# Editing a nanobody against adenosylcobinamide kinase

The target was adenosylcobinamide kinase from *Blautia liquoris*, possibly a single domain of it.

Target sequence: MIVIFGGAYQGKLEYAKKTYGLTDQDLFFCREDTDRVDFSRKAICYLDSFIYAMISRGEDPFEYLKKHAELLSDKIIICNDLSCGIVPTDPLMRRFREENGRILSYLCQNAGHVIRIFCSLPLTMKC

Starting nanobody, numbered sequentially: QVQLQESGGGLVQAGGSLRLSCAASGNTSHIYTLGWYRQAPGKEREFVAAILRDGTPYYADSVKGRFTISRDNAKNTVYLQMNSLKPEDTAVYYCASGRGKYWGQGTQVTVSS

Backbone model:
Amino acid sequence: MIVIFGGAYQGKLEYAKKTYGLTDQDLFFCREDTDRVDFSRKAICYLDSFIYAMISRGEDPFEYLKKHAELLSDKIIICNDLSCGIVPTDPLMRRFREENGRILSYLCQNAGHVIRIFCSLPLTMKC
Amino acid sequence: QVQLQESGGGLVQAGGSLRLSCAASGNTSHIYTLGWYRQAPGKEREFVAAILRDGTPYYADSVKGRFTISRDNAKNTVYLQMNSLKPEDTAVYYCASGRGKYWGQGTQVTVSS
Repeated sequence: MIVIFGGAYQGKLEYAKKTYGLTDQDLFFCREDTDRVDFSRKAICYLDSFIYAMISRGEDPFEYLKKHAELLSDKIIICNDLSCGIVPTDPLMRRFREENGRILSYLCQNAGHVIRIFCSLPLTMKC
Repeated sequence: QVQLQESGGGLVQAGGSLRLSCAASGNTSHIYTLGWYRQAPGKEREFVAAILRDGTPYYADSVKGRFTISRDNAKNTVYLQMNSLKPEDTAVYYCASGRGKYWGQGTQVTVSS
């Protein structure tokens, strides 16, 4: 598993496409309306949007991802890091920010490769 | 592709009650979370309440125990019951969906002392 994370608009997807030779057919884009992850794709993009979608349905995204850990083992995961900036006053946004952080920590601990993108610059954090 | 329409605003005396409604229309099958925000003149927009599809509510601390959010999924409508209203609750109340992707036009709530 490869985890690529960083702030929004930091060039994570562009880096992943160039570095791993990904085409649009290789990409699954999570949205705030995503019911389930398409594990047939090589890369899972905007995992934070899937985390939000599950929380919004009253479901547990952490348990979902742990349950599918074998299917994630060969994927490229691209996720926004929400730990930077002002802590939201909205309790739902606080729960989302916290859960996204816990899931990213879990994924990075279980990944073979972890890359942080900042201002389009990759930092290899684990290999 | 989603439209949100607020109603139920108005003028009320302090200690009174109002019930706001927000009807969602259009492609609403993917609208999991609905909520209320408010903005007083010269202030930033602030969170009031949100409700998940399963009925789990969230509240700002300033309204806990006074406001109740509920939803009717069959009608795609969310309600905000506002009790024990204070002059500080005076604002334009906005219905919102998701992470602020869709917003209503707002409804004025004025609480006189």

All structures and binding effects were predicted by computation, and none was measured experimentally.

## 1. Tyr59Gln

Tyr59Gln replaced an aromatic residue in the binder's CDR2 with an amide. The starting design, which served as the reference, had no reliable pose from which to read contacts. The variant was a poorer predicted binder. Its placement was also uncertain, leaving the decline unexplained.

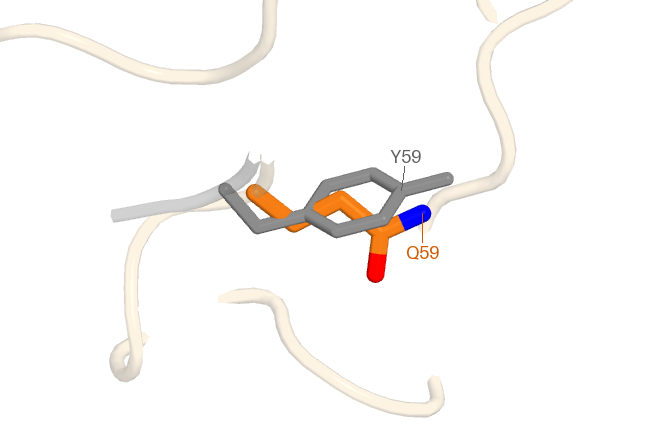
Tyr59Gln, with no target residue near enough to draw; close-ups show old side chains in gray, new ones in orange and target residues in blue. The close-ups each come from a single predicted structure, whose polar contacts are dashed; a bond that most other predictions lack is treated as absent in the text.

## 2. Gly98Asp

Gly98Asp added a negative charge to CDR3, at a position with no established contacts. The edit was expected to reduce affinity. No dependable pose emerged to show why.

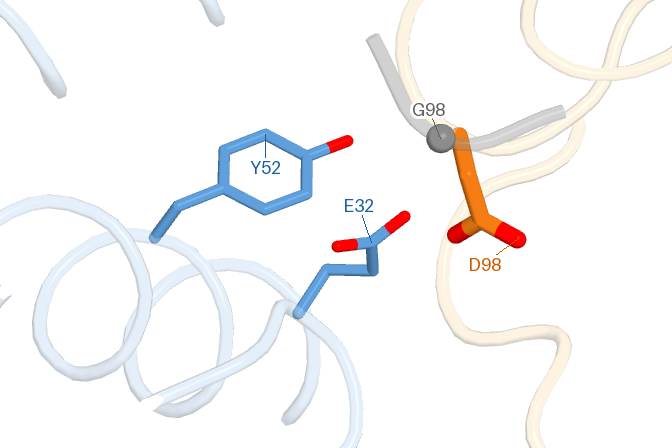
Gly98Asp with target Glu32 and Tyr52.

## 3. Thr33Leu

In CDR1, Thr33Leu exchanged a small hydroxyl-bearing residue, its partners unknown, for a larger hydrophobic one. The result was a poorer predicted binder, again without a trustworthy binding mode.

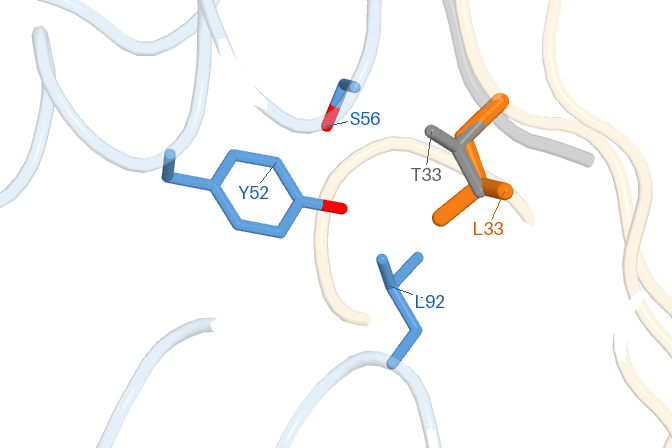
Thr33Leu with target Tyr52, Ser56 and Leu92.

## 4. Arg53Ser

Arg53Ser removed a long, positive side chain from CDR2, whose contacts were likewise unresolved. Predicted affinity fell. The complex remained too uncertain to suggest a cause.

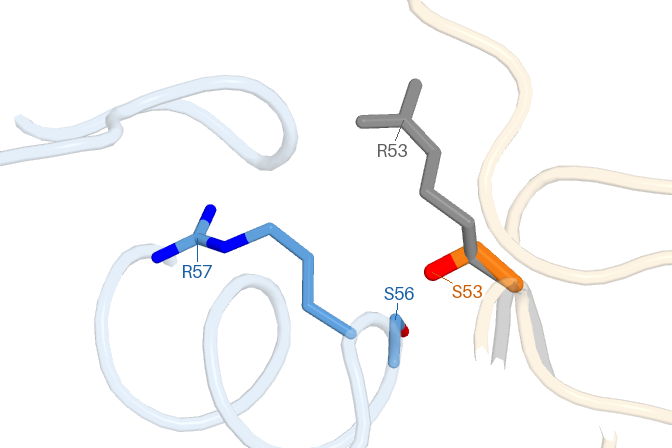
Arg53Ser with target Ser56 and Arg57.

## 5. Tyr32Gln + Leu52Trp

Tyr32Gln + Leu52Trp took a ring out of CDR1 and put a larger one into CDR2. Neither original residue had known partners. The pair was expected to reduce affinity, so the starting design remained the reference. The pose stayed unresolved, and the two effects could not be separated.

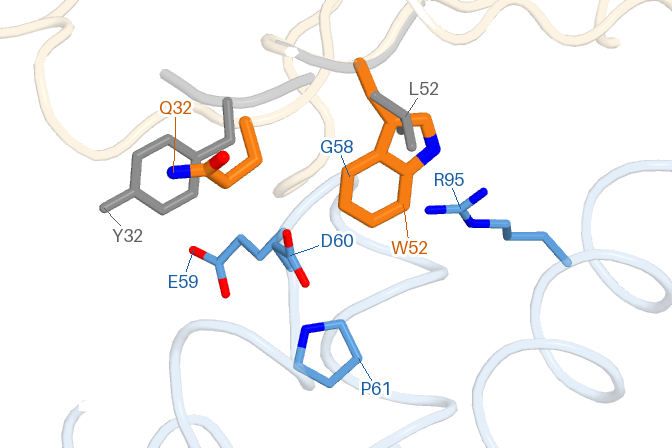
Tyr32Gln + Leu52Trp near target Gly58, Glu59, Asp60, Pro61 and Arg95, with the old binder overlaid on the new pose.

## 6. Tyr32Gly

Tyr32Gly removed the same CDR1 side chain entirely, still with no contacts assigned to it. This variant was a better predicted binder and became the reference. A credible pose appeared, in which Gly32 only grazed target Ser56. Since glycine offered so little contact, the gain probably came from removing bulk or freeing the loop's backbone.

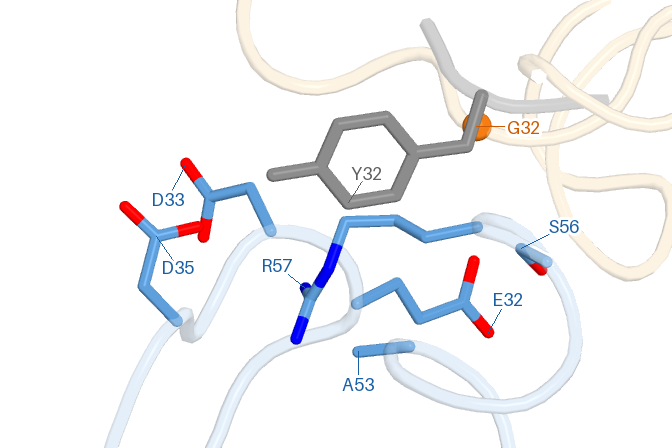
Tyr32Gly with target Glu32, Asp33, Asp35, Ala53, Ser56 and Arg57.

## 7. Arg99Tyr

Arg99Tyr altered a CDR3 residue that lay against target Glu32, Tyr52, Met93 and Phe96, forming a salt bridge to Glu32 and a hydrogen bond to Ser49. The edit was expected to reduce affinity sharply. The pose became unreliable, perhaps because a rigid, neutral ring could not reproduce arginine's combination of flexible reach and positive charge.

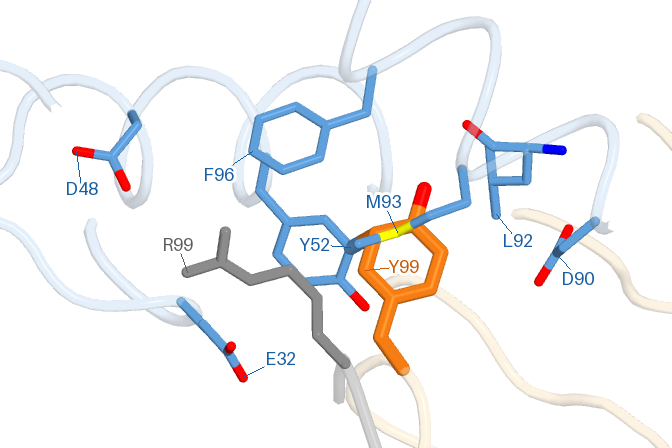
Arg99Tyr with target Glu32, Asp48, Tyr52, Met93 and Phe96.

## 8. Leu52Ile + Arg53Tyr

Leu52Ile + Arg53Tyr changed adjacent CDR2 residues. Leu52 had rested on target Ser56 and Leu92, while Arg53 lay against target Arg57 and shared a backbone-to-backbone hydrogen bond with Ser56. Together the edits were expected to enhance affinity, and both entered the reference.

The new residues kept those contacts, although binder Gly98 lost its backbone hydrogen bond to target Tyr52. Tyrosine may have relieved repulsion between the two arginines, or isoleucine may have fitted more closely, but neither edit was tried alone.

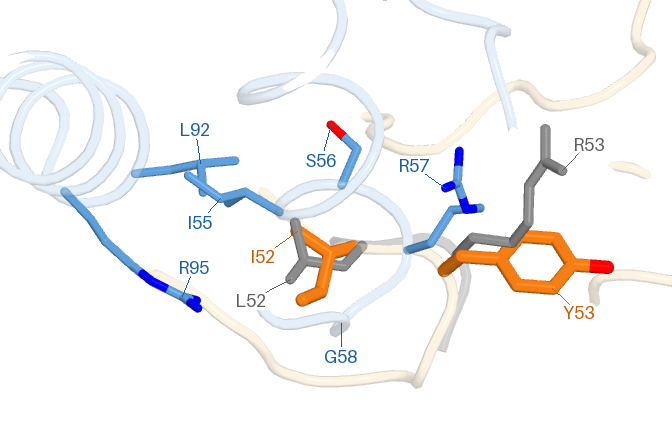
Leu52Ile + Arg53Tyr with target Ile55, Ser56, Arg57, Gly58, Leu92 and Arg95.

## 9. Ser29Tyr + Arg99Val

Ser29Tyr + Arg99Val combined edits in CDR1 and CDR3. Ser29 had no persistent target contact, whereas Arg99 paired with target Glu32 and lay along Tyr52, Met93 and Phe96. The variant was a much poorer predicted binder. It had no dependable pose. Given round 7, losing arginine was the likelier cause, although Tyr29 may have contributed.

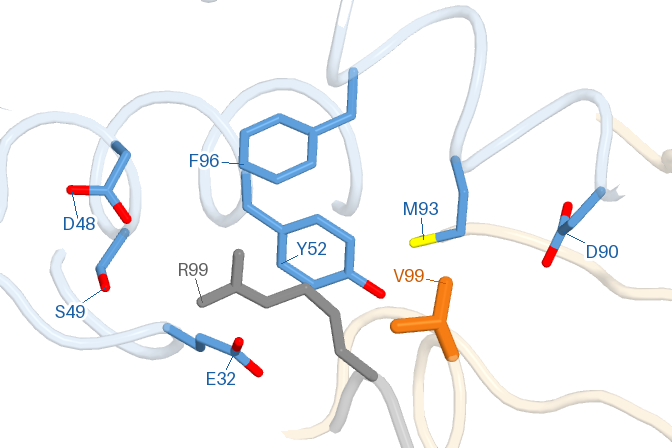
Arg99Val, overlaid on the earlier pose, with target Glu32, Asp48, Tyr52, Met93 and Phe96.

## 10. Arg99His

Arg99His put a shorter, polar ring in place of the arginine that met target Glu32, Tyr52, Met93 and Phe96. Predicted affinity dropped steeply. His99 still contacted the three hydrophobic residues, but made a hydrogen bond to Glu32 in place of the salt bridge. Histidine is usually uncharged, so all three replacements suggested that this site needed a long, positive side chain.

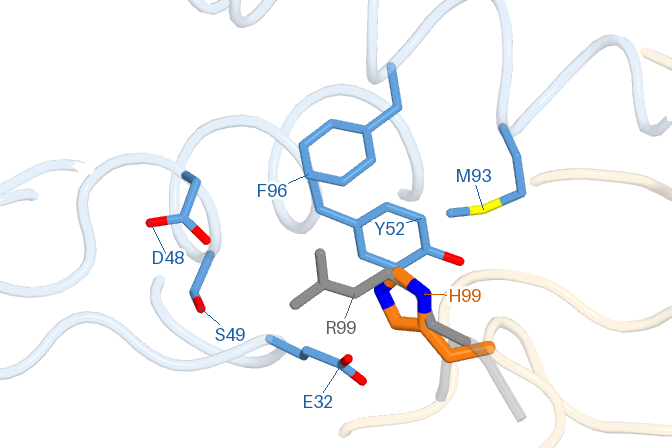
Arg99His with target Glu32, Asp48, Ser49, Tyr52, Met93 and Phe96.

## 11. Gly100Pro

Gly100Pro constrained the CDR3 backbone at a residue with no lasting target contact. The edit was expected to enhance affinity and was carried into the reference.

Pro100 made no lasting contact either, but the interface shifted. Binder Arg99 moved its salt bridge from target Glu32 to Asp48, and binder Gly98 regained its bond to target Tyr52. Hydrogen bonds from binder Thr33 to target Ser56 and from binder Tyr37 to target Asp90 were lost. Proline plausibly helped by holding the loop in a favorable shape.

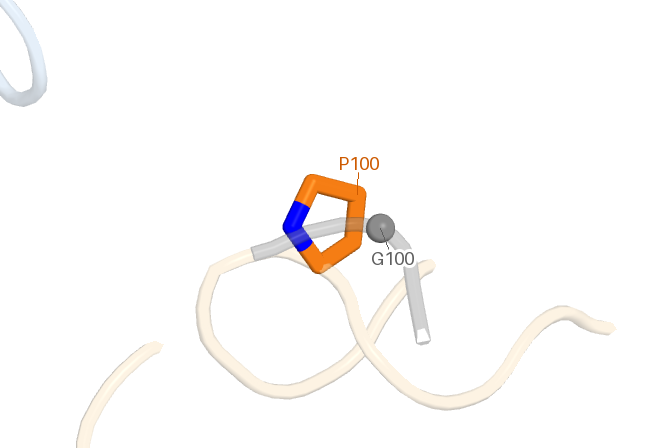
Gly100Pro, with no target residue near enough to draw.

## 12. Ile52Tyr

Ile52Tyr enlarged the CDR2 side chain that sat on target Ser56 and Leu92. A far poorer predicted binder resulted. The pose was no longer reliable, suggesting that a space suited to leucine or isoleucine could not hold an aromatic ring. The tryptophan variant in round 5 agreed, although it carried a second edit.

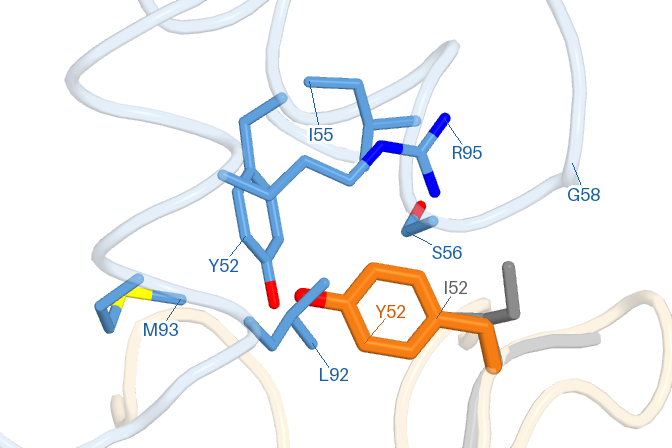
Ile52Tyr, overlaid on the earlier pose, with target Tyr52, Ile55, Ser56, Leu92 and Arg95.

## 13. Tyr59Leu

Tyr59Leu replaced a CDR2 ring that only brushed target Pro91. Predicted affinity was essentially unchanged, and the edit was not kept. Leu59 touched Pro91 just as lightly, and binder Tyr37 recovered its hydrogen bond to target Asp90. This peripheral position seemed to accept either hydrophobic residue, though glutamine had fared worse in the starting design.

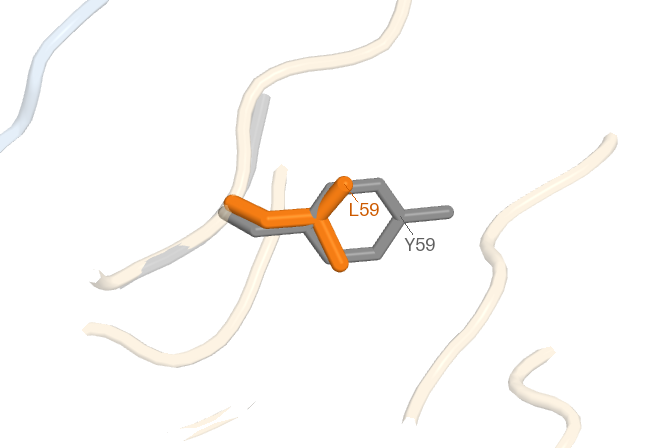
Tyr59Leu, with no target residue near enough to draw.

## 14. Ala50Asn

Ala50Asn introduced an amide in CDR2, where alanine had made marginal contact with target Leu92. The variant was a comparable predicted binder, so the reference stood. Asn50 pressed against Leu92 and formed a hydrogen bond to target Asp90. The cost of drawing polar groups out of water may have offset these additions.

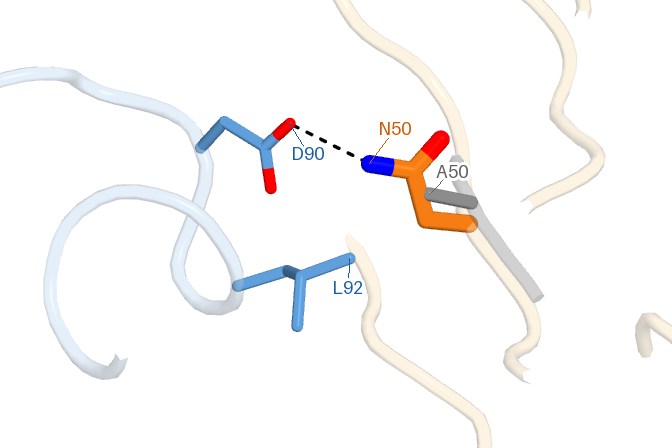
Ala50Asn with target Asp90 and Leu92.

## 15. Asp54Lys

Asp54Lys reversed the charge of a CDR2 residue lying against target Gly58. It was expected to reduce affinity. Lys54 kept that contact, and the bond between binder Tyr37 and target Asp90 returned, so the contacts did not explain the decline. Repulsion from nearby target Arg57 was one possibility.

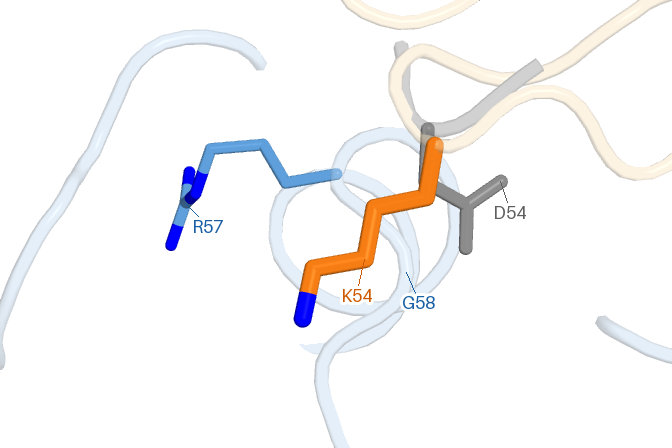
Asp54Lys with target Arg57 and Gly58.

## 16. Gly98Arg

Gly98Arg added a long, positive side chain to CDR3, where the glycine backbone had hydrogen-bonded to target Tyr52. The variant was a poorer predicted binder.

Arg98 formed a salt bridge with target Asp90 and contacted Met93. The binder-to-target pairs Thr33–Ser56, Tyr37–Asp90 and Arg99–Glu32 also returned. However, target Tyr52 lost its hydrogen bonds to binder residues 98 and 33, and binder Tyr53 left target Arg57. As aspartate had also fared worse here, a side chain at this position may have hindered close seating against the target.

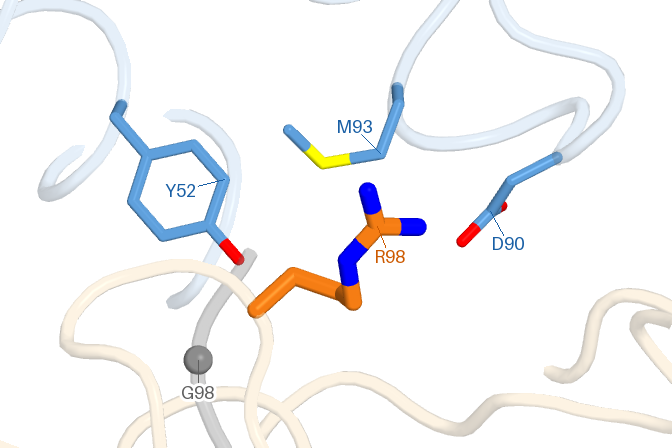
Gly98Arg with target Tyr52, Asp90 and Met93, with the old binder overlaid on the new pose.

## Best design and target preferences

The best design was the reference from round 11, carrying Tyr32Gly + Leu52Ile + Arg53Tyr + Gly100Pro. It was a far better predicted binder than the starting design, with moderate confidence in its modelled interface.

Final sequence: QVQLQESGGGLVQAGGSLRLSCAASGNTSHIGTLGWYRQAPGKEREFVAAIIYDGTPYYADSVKGRFTISRDNAKNTVYLQMNSLKPEDTAVYYCASGRPKYWGQGTQVTVSS

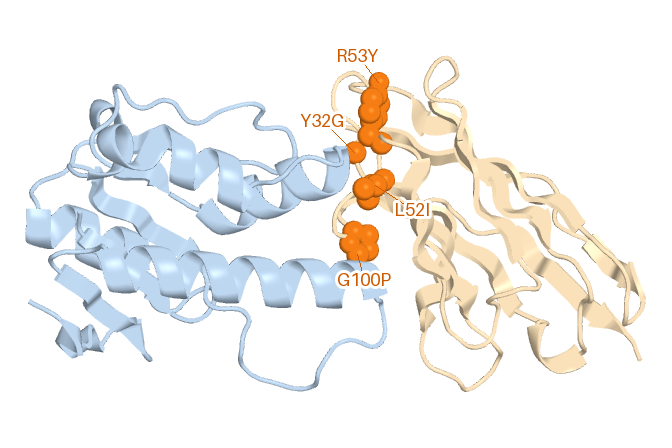
The final complex, with the target in pale blue, the binder in pale orange and side chains that differ from the start as orange spheres.

The predictions favored a long, positive residue at binder position 99, where arginine paired with target Asp48 and lay against Glu32, Tyr52 and Phe96. Binder Gly98 and Thr33 hydrogen-bonded to target Tyr52, supporting glycine and a small hydroxyl group at those positions. Glycine at binder position 32 and proline at 100 appeared to help through fit and loop shape.

In CDR2, the predictions favored aliphatic Ile52 against target Ser56 and Leu92, together with Tyr53 against target Arg57 and its backbone bonded to Ser56. Binder Asp54 was preferred to lysine beside target Gly58. Two unedited aromatic binder residues completed the interface: framework Phe47 covered target Asp90 and Pro91, while Tyr58 covered Pro91 and Leu92 and hydrogen-bonded to Arg95.

The predictions argued against replacing binder Arg99, placing a large ring at 52, introducing positive charge at 54, or adding a charged side chain at 98, even one that made a new salt bridge.